Mutations in a minibinder against an Escherichia coli reverse transcriptase family protein

The target was a reverse transcriptase family protein from Escherichia coli, possibly a single domain of it. The site comprised an exposed strand edge and a neighbouring helix, with largely hydrophobic side chains between them. Every structure and effect described here was computed, and none was confirmed by experiment.

Target sequence: MKGIQKKINKEIFEKIDYPHYLHGALSGRDYISNAAVHTRKRTVICLDITNFYPSISKKDVCSIFKNLMRFSPEVSLCLTELVTLNNKVPQGGCCSSYIANLLFFNSEYNLYNRLKSMGLSYSRLLDDITIS

Starting binder, 66 residues: MKEPEAELYNPSSKSIKEILEVIAEAAEIFAGGKSVKVEVLNGDKSAKFELKDLEKLKKEILKVLN

Here is the predicted structure of the unmutated complex.
Amino acid sequence: MKGIQKKINKEIFEKIDYPHYLHGALSGRDYISNAAVHTRKRTVICLDITNFYPSISKKDVCSIFKNLMRFSPEVSLCLTELVTLNNKVPQGGCCSSYIANLLFFNSEYNLYNRLKSMGLSYSRLLDDITIS
Amino acid sequence: MKEPEAELYNPSSKSIKEILEVIAEAAEIFAGGKSVKVEVLNGDKSAKFELKDLEKLKKEILKVLN
């Protein structure tokens, strides 16, 4: 139900303070701000995740609600069902870009910090990753 | 002192080992070992490939760095 998903966005996803290395589908961030991270870099590594949205499992979605946002197991399962279609995160779904931004919360921040300690810049625009 | 610090805005090329480690770690996190398309830009040179095997990746990156 799109009305319910819009309320989930407003009450949950839009209240999160997203890490500054995320540039996709967030207010004030776009492909220009993403590219600006990497100006004047001689070596630039770009990774593109193929079939990104179809690869996101309900288990991954549930982990965002349960382990990142600390909802109860019952609430987490309910929210997961409300934002998925046919056991998948739909491309173009109302909540889908927020889920994509939070998908890697367990490991992405650690990667960012390791890259920073190596003197490297990091950004992600949904399924496009840039390191320089 | 000023001129040596200006080189920090245009750092030297990264080593092949450093590039491979970064690509492998990122690919493991974001794709879990699945297919990932990679592009490496080095100055005016570039290479595009699909990550399937670290040995193949190493060969492709060496083409760009040399």
């Amino acid at each position: 139900m799109k009305g319910i998903q819009k309320k989930i966005n407003k009450e949950i996803f839009e209240k999160i303070d997203y890490p500054h290395y995320l540039h996709g589908a967030l207010s004030g961030r776009d492909y220009i701000s993403n590219a600006a991270v990497h100006t004047r870099k001689r070596t630039v590594i770009c990774l593109d995740i193929t079939n990104f949205y179809p690869s996101i499992s309900k288990k991954d979605v549930c982990s965002i609600f349960k382990n990142l946002m600390r909802f109860s197991p019952e609430v987490s399962l309910c929210l997961t069902e409300l934002v998925t279609l046919n056991n998948k995160v739909p491309q173009g779904g109302c909540c889908s870009s927020y889920i994509a931004n939070l998908l890697f919360f367990n490991s992405e921040y650690n990667l960012y910090n390791r890259l920073k300690s190596m003197g490297l810049s990091y950004s992600r625009l949904l399924d496009d990753i840039t390191i320089s | 002192m000023k001129e040596p610090e200006a080189e920090l805005y245009n750092p030297s090329s990264k080593s092949i080992k450093e590039i491979l480690e970064v690509i492998a770690e990122a690919a493991e996190i974001f794709a879990g070992g699945k297919s990932v398309k990679v592009e490496v830009l080095n100055g005016d040179k570039s290479a595009k490939f699909e990550l399937k095997d670290l040995e193949k990746l190493k060969k492709e990156i060496l083409k760009v760095l040399n």

In the starting design, the first running best, binder residues 37 to 43 formed backbone hydrogen bonds along target residues 42 to 48. The binder's first helix lay against the target helix, where binder E25 formed a salt bridge with target R114. Binder F30 sat in a pocket lined by target I49, F104, E108, L111, Y122 and I129.

Binding-wise, the F30A/L41R candidate was predicted to be impaired. In the target pocket, alanine reached only I49. On the binder strand, R41 kept the backbone hydrogen bond to target V44 but lost the leucine's packing there. An underfilled pocket was a plausible cause, although the mutations were not separated.

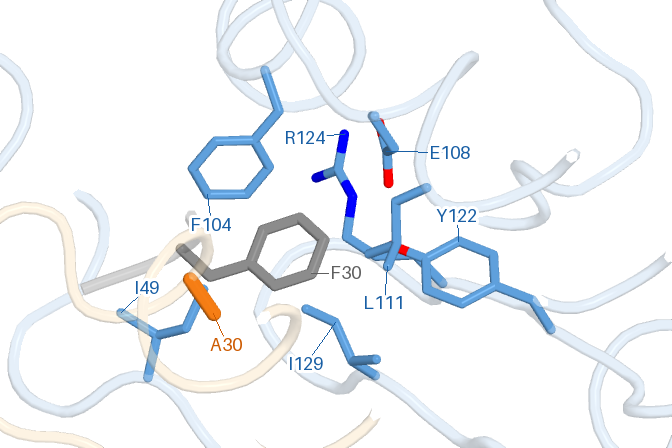
F30A among target I49, F104, E108, L111, Y122 and I129, with the old side chain gray, the new one orange and target residues blue. In every panel, a dashed line is a polar contact in that particular model; the text follows the consensus of the predictions, so the two can differ.

The K14Y/E39V candidate, set against the running best, was a weaker binder in the prediction. K14, in the binder's first helix, had lain against target T43, L120 and S132, whereas tyrosine met only L120. Binder V39 retained the bond to target C46, as this came from the backbone.

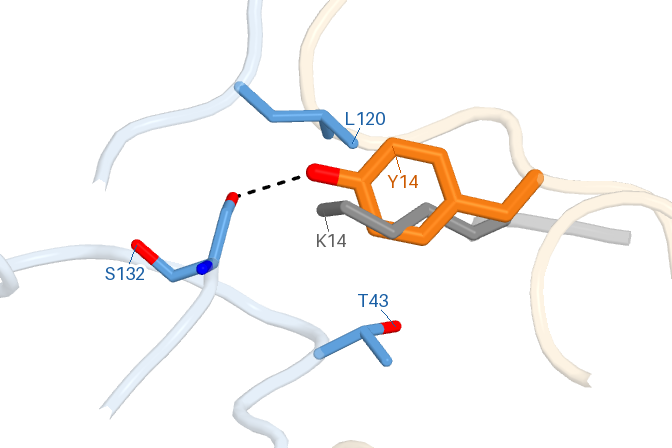
K14Y beside target T43, L120 and S132.

The E25D/F30L/V40F/L41A candidate was expected to bind less tightly than the running best. The shorter binder D25 preserved the salt bridge but no longer rested against target L111 and R114, and L30 reached only F104 and I129 in the target pocket. Binder F40 gained contact with target T43 and I45, while A41 lost its packing against target V44. The shortened side chains may have cost more than the added ring supplied.

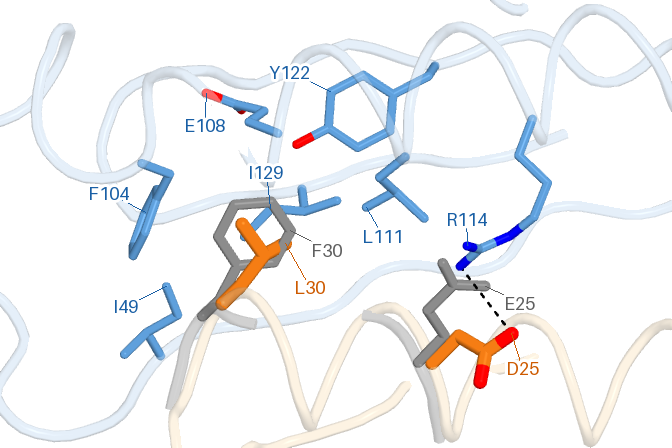
F30L and E25D with target F104, L111, R114 and I129.

Against the target, the F30S/K34V form was predicted to perform far worse than the running best. No reliable complex emerged, so new contacts could not be read. Binder K34 had only grazed target S55 from a loop, making the small, polar serine in the pocket the likelier cause.

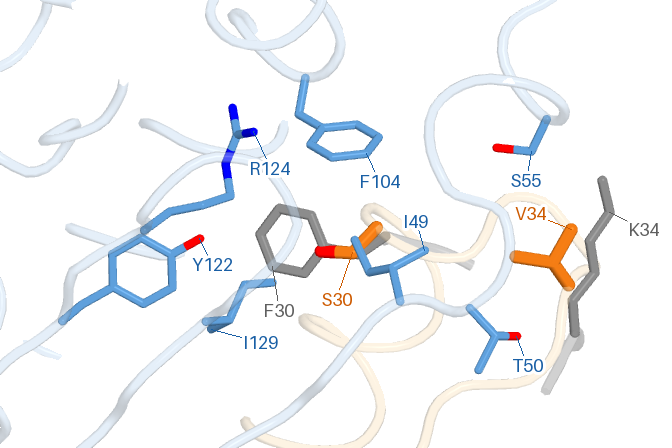
F30S and K34V with target I49, S55, F104 and Y122.

With F30R/K37W, the binder was expected to bind far less avidly, and its placement was again uncertain. Arginine would bring a charge into a mostly nonpolar pocket, and tryptophan would add bulk where the binder strand paired with target D48. Either could have been responsible.

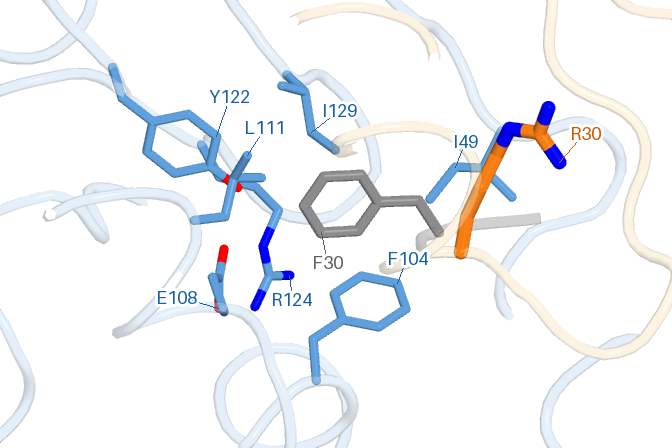
F30R with target I49, F104, E108 and Y122.

Predicted binding was impaired for P11M/F30A/S35P/L41R. Binder position 11 stayed clear of the target, loop residue P35 kept the backbone bond to target T50, and R41 this time lay against target V44. Binder A30 again met only target I49, which strengthened the inference that the vacated pocket mattered.

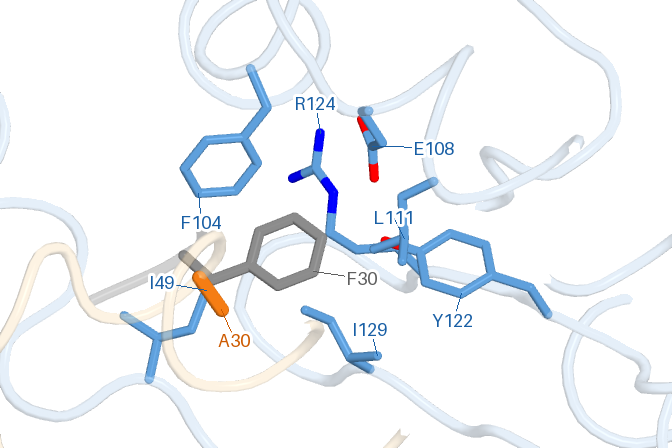
F30A with target I49, F104, Y122 and I129.

The L8I/F30H candidate was modelled as a stronger binder than the running best. Histidine kept a flat ring against target I49, F104 and I129 and added hydrogen bonds to target E108 and Y122, apparently suiting the pocket's polar groups. Binder position 8, in a loop, made no lasting contact before or after. Elsewhere, binder K14 lost its contacts while I19, V22 and A26 gained some along the helix. Both mutations were carried forward.

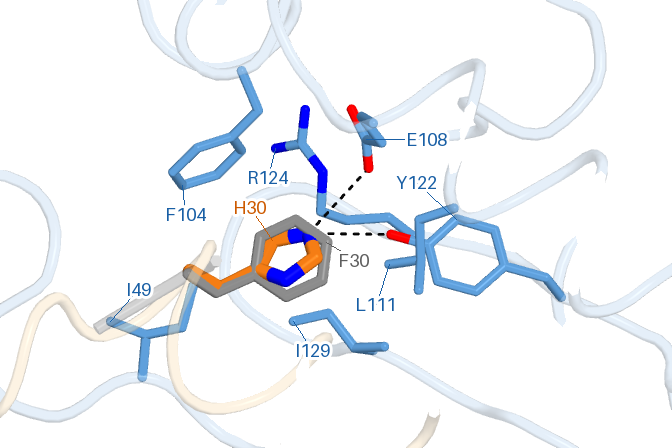
F30H with target I49, F104, E108, Y122 and I129.

The I29L/H30Y candidate was expected to bind far less tightly than the running best. Yet tyrosine reproduced the histidine's packing and hydrogen bonds, and binder L29 added target F104 to its contact with target S107. Binder I19 lost target L120, but the contacts did not explain so large a decline.

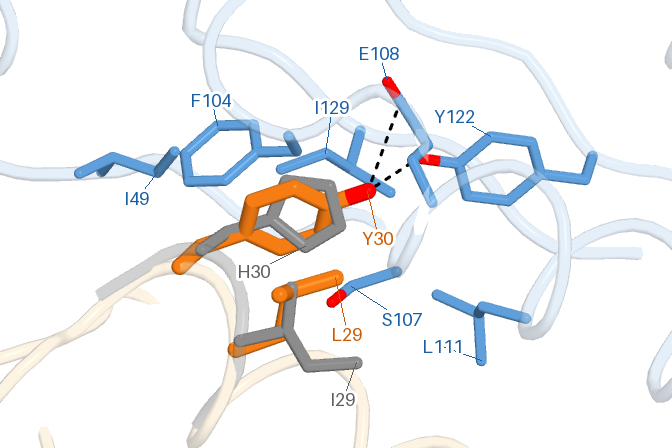
H30Y and I29L with target F104, S107, E108 and Y122.

The V22L/G43S/I61E/L65A form performed far worse in the prediction and could not be placed reliably. Binder V22 had faced target L115 and M118, and binder G43 had bonded to the backbone of target R42. I61 and L65, in the binder's second helix, only brushed the target. Charging or shortening these hydrophobic residues may have disturbed the binder's fold, and serine may have restricted the glycine loop.

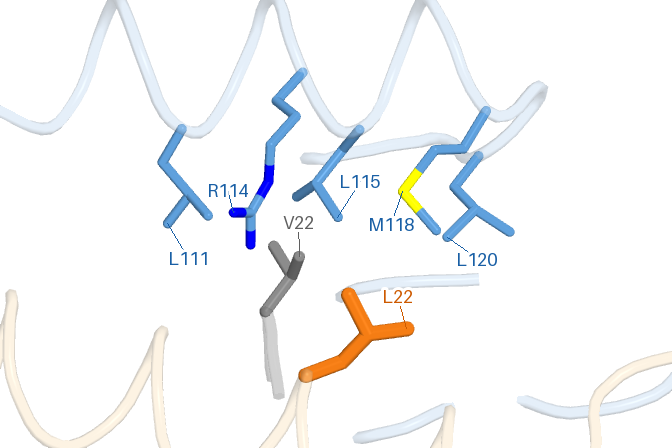
V22L with target L111, R114, L115 and M118.

With E3W/E5W/A31M/I61F, the binder was expected to bind far less avidly. Neither tryptophan in the binder's N-terminal loop engaged the target, and M31 and F61 gave up marginal contacts with target I49 and I45, respectively. Binder H30 also lost its hydrogen bond to target E108, perhaps because the added bulk shifted the helix.

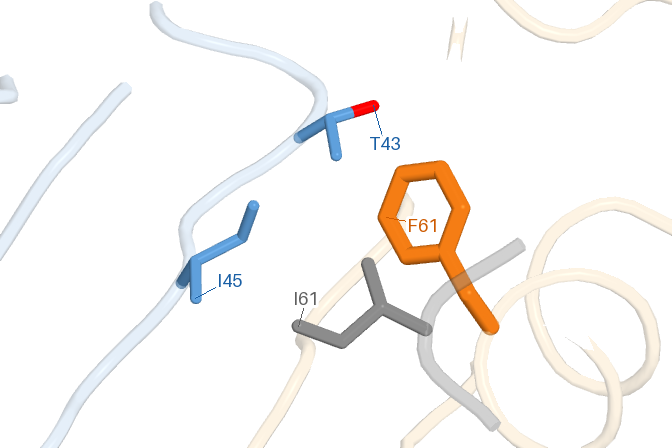
I61F near target T43 and I45.

Binding-wise, the A6D/V22L candidate was predicted to be improved. Where valine had met target L115 and M118, the longer leucine lay across target L111, R114 and L115, plausibly covering the helix face better. Binder E25, I29 and H30 gained contacts, although A26 lost one. Binder D6 stayed away from the target, making leucine the likelier contributor and suggesting that its earlier setback arose from the accompanying mutations. Both changes entered the running best.

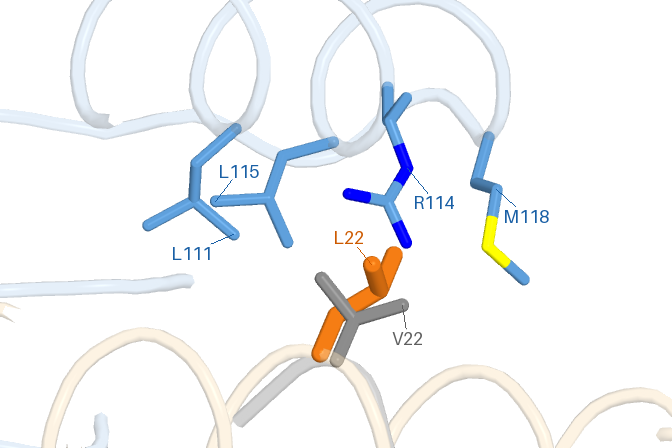
V22L against target L111, R114, L115 and M118.

The E18Y/K37E/V38H/E39L candidate was computed to be a far weaker binder, with no dependable complex. Binder E18 had touched target M118, and the other mutations altered the pairing strand. Binder E37 could have repelled target D48, while H38 put a polar ring where valine had met target L47, but neither explanation was isolated.

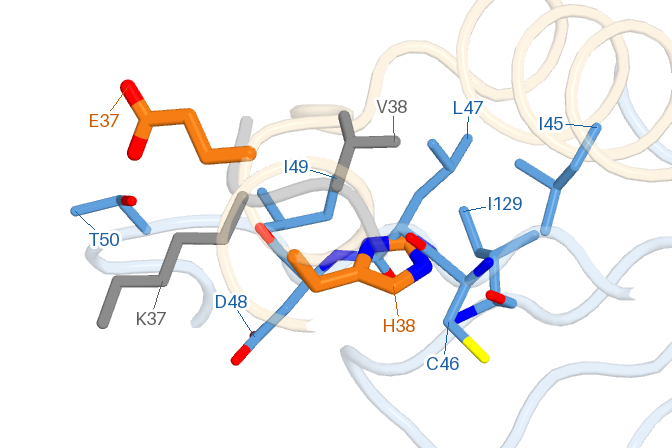
K37E and V38H, laid onto the earlier design's pose, with target C46, L47 and D48.

The E7P/E21D/I23V/N42H candidate was expected to bind more tightly than the running best. Binder P7 now met target G119 and L120, and neighbouring I8 reached target T43, L120 and S132, possibly because proline stiffened the loop. In the binder helix, the smaller V23 added target L47 and I131 to the existing I45 contact, while D21 remained outside the interface. Binder H42 preserved the hydrogen bond to target T43, and V40 lost contact with target I45. All four mutations were kept, with no single one credited.

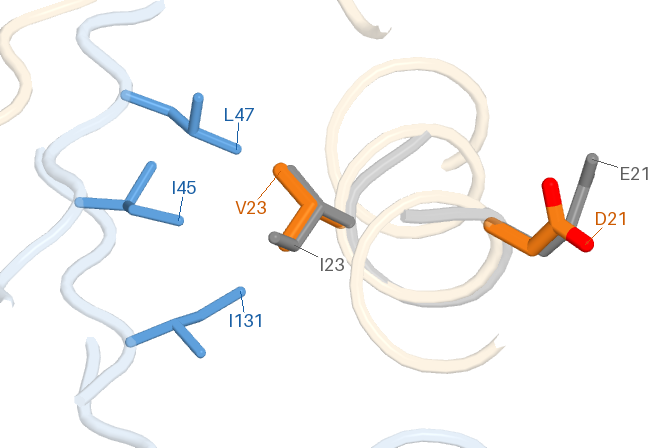
I23V and E21D with target I45, L47 and I131.

Against the target, the I19L/H30F form was predicted to perform better than the running best. Binder residue 19 moved from target L120 to I45, and the loop at binder positions 7 and 8 lost some contacts. The restored phenylalanine met the same target residues as histidine: I49, F104, E108, R124 and I129. Histidine's hydrogen bonds were no longer evident in the running best, so a nonpolar ring may have sacrificed little. Both mutations were carried forward.

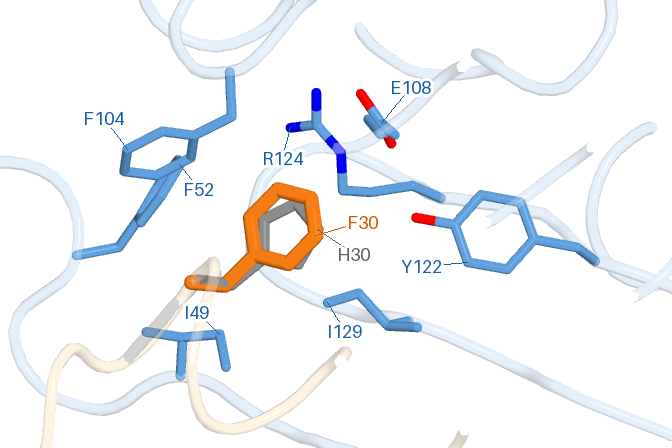
H30F with target I49, F104, E108, R124 and I129.

With S35A/V36E, the binder was expected to bind far less avidly, and no trustworthy placement was found. Binder S35 had only skimmed target T50, but V36, on the strand, had rested against target L47 and I49. A carboxylate on that hydrophobic surface was the more probable difficulty.

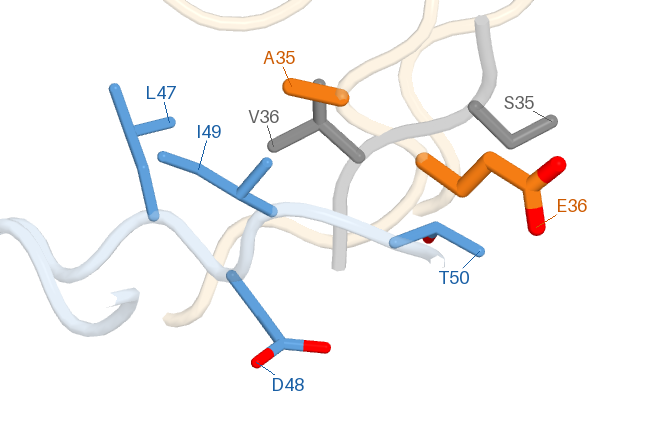
V36E and S35A with target L47, I49 and T50.

Predicted binding was severely impaired for V23Y/A26F/F30D/K37W, which also gave no reliable complex. Large rings at binder positions 23 and 26 may have crowded the space near target L47, and binder D30 would have placed a negative charge in the pocket beside target E108. The effect of K37W could not be separated from these.

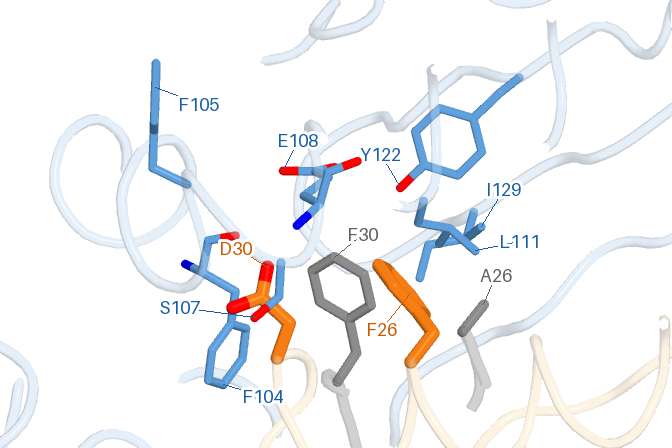
F30D and A26F, laid onto the earlier design's pose, with target F104, E108, L111 and Y122.

The L19F/K37M/E39S/L65P candidate was modelled as a far weaker binder than the running best. Binder F19 still met target I45, and M37 and S39 kept their backbone bonds to target D48 and C46. However, binder E18 lost target M118 and L22 lost target L111 and R114, although A26 and F30 gained contacts. The larger F19 may have displaced the first helix, or proline may have disrupted the end of the second.

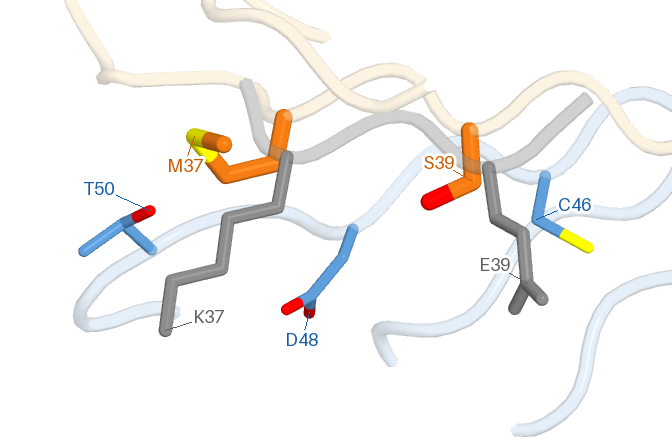
K37M and E39S with target C46, D48 and T50.

The best design overall carried A6D/E7P/L8I/I19L/E21D/V22L/I23V/N42H, with position 30 returned to phenylalanine. It had a confidently modelled interface and was predicted to bind far better than the start.

Final sequence: MKEPEDPIYNPSSKSIKELLDLVAEAAEIFAGGKSVKVEVLHGDKSAKFELKDLEKLKKEILKVLN

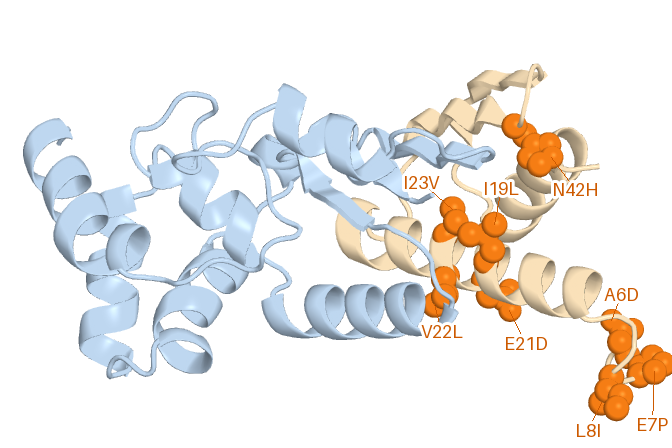
The whole final complex, with the target pale blue, the binder pale orange and side chains differing from the start as orange spheres.

For this target, the predictions favored a binder strand paired by its backbone with target R42, V44, C46 and D48, with valines at binder positions 36, 38 and 40 covering target I45, L47 and I49. They favored phenylalanine or histidine at binder position 30, in the pocket around target F104 and I129. Along the binder helix, they favored moderate aliphatic side chains, L19 and V23 toward target I45 and L22 and I29 toward target L111, with E25 retained opposite target R114. Changes to avoid, all judged in combination with others, included small, charged, leucine or tyrosine residues at binder position 30, polar groups at 36 or 38, bulky rings at 19, 23 or 26, and replacement of K37, I61 or L65.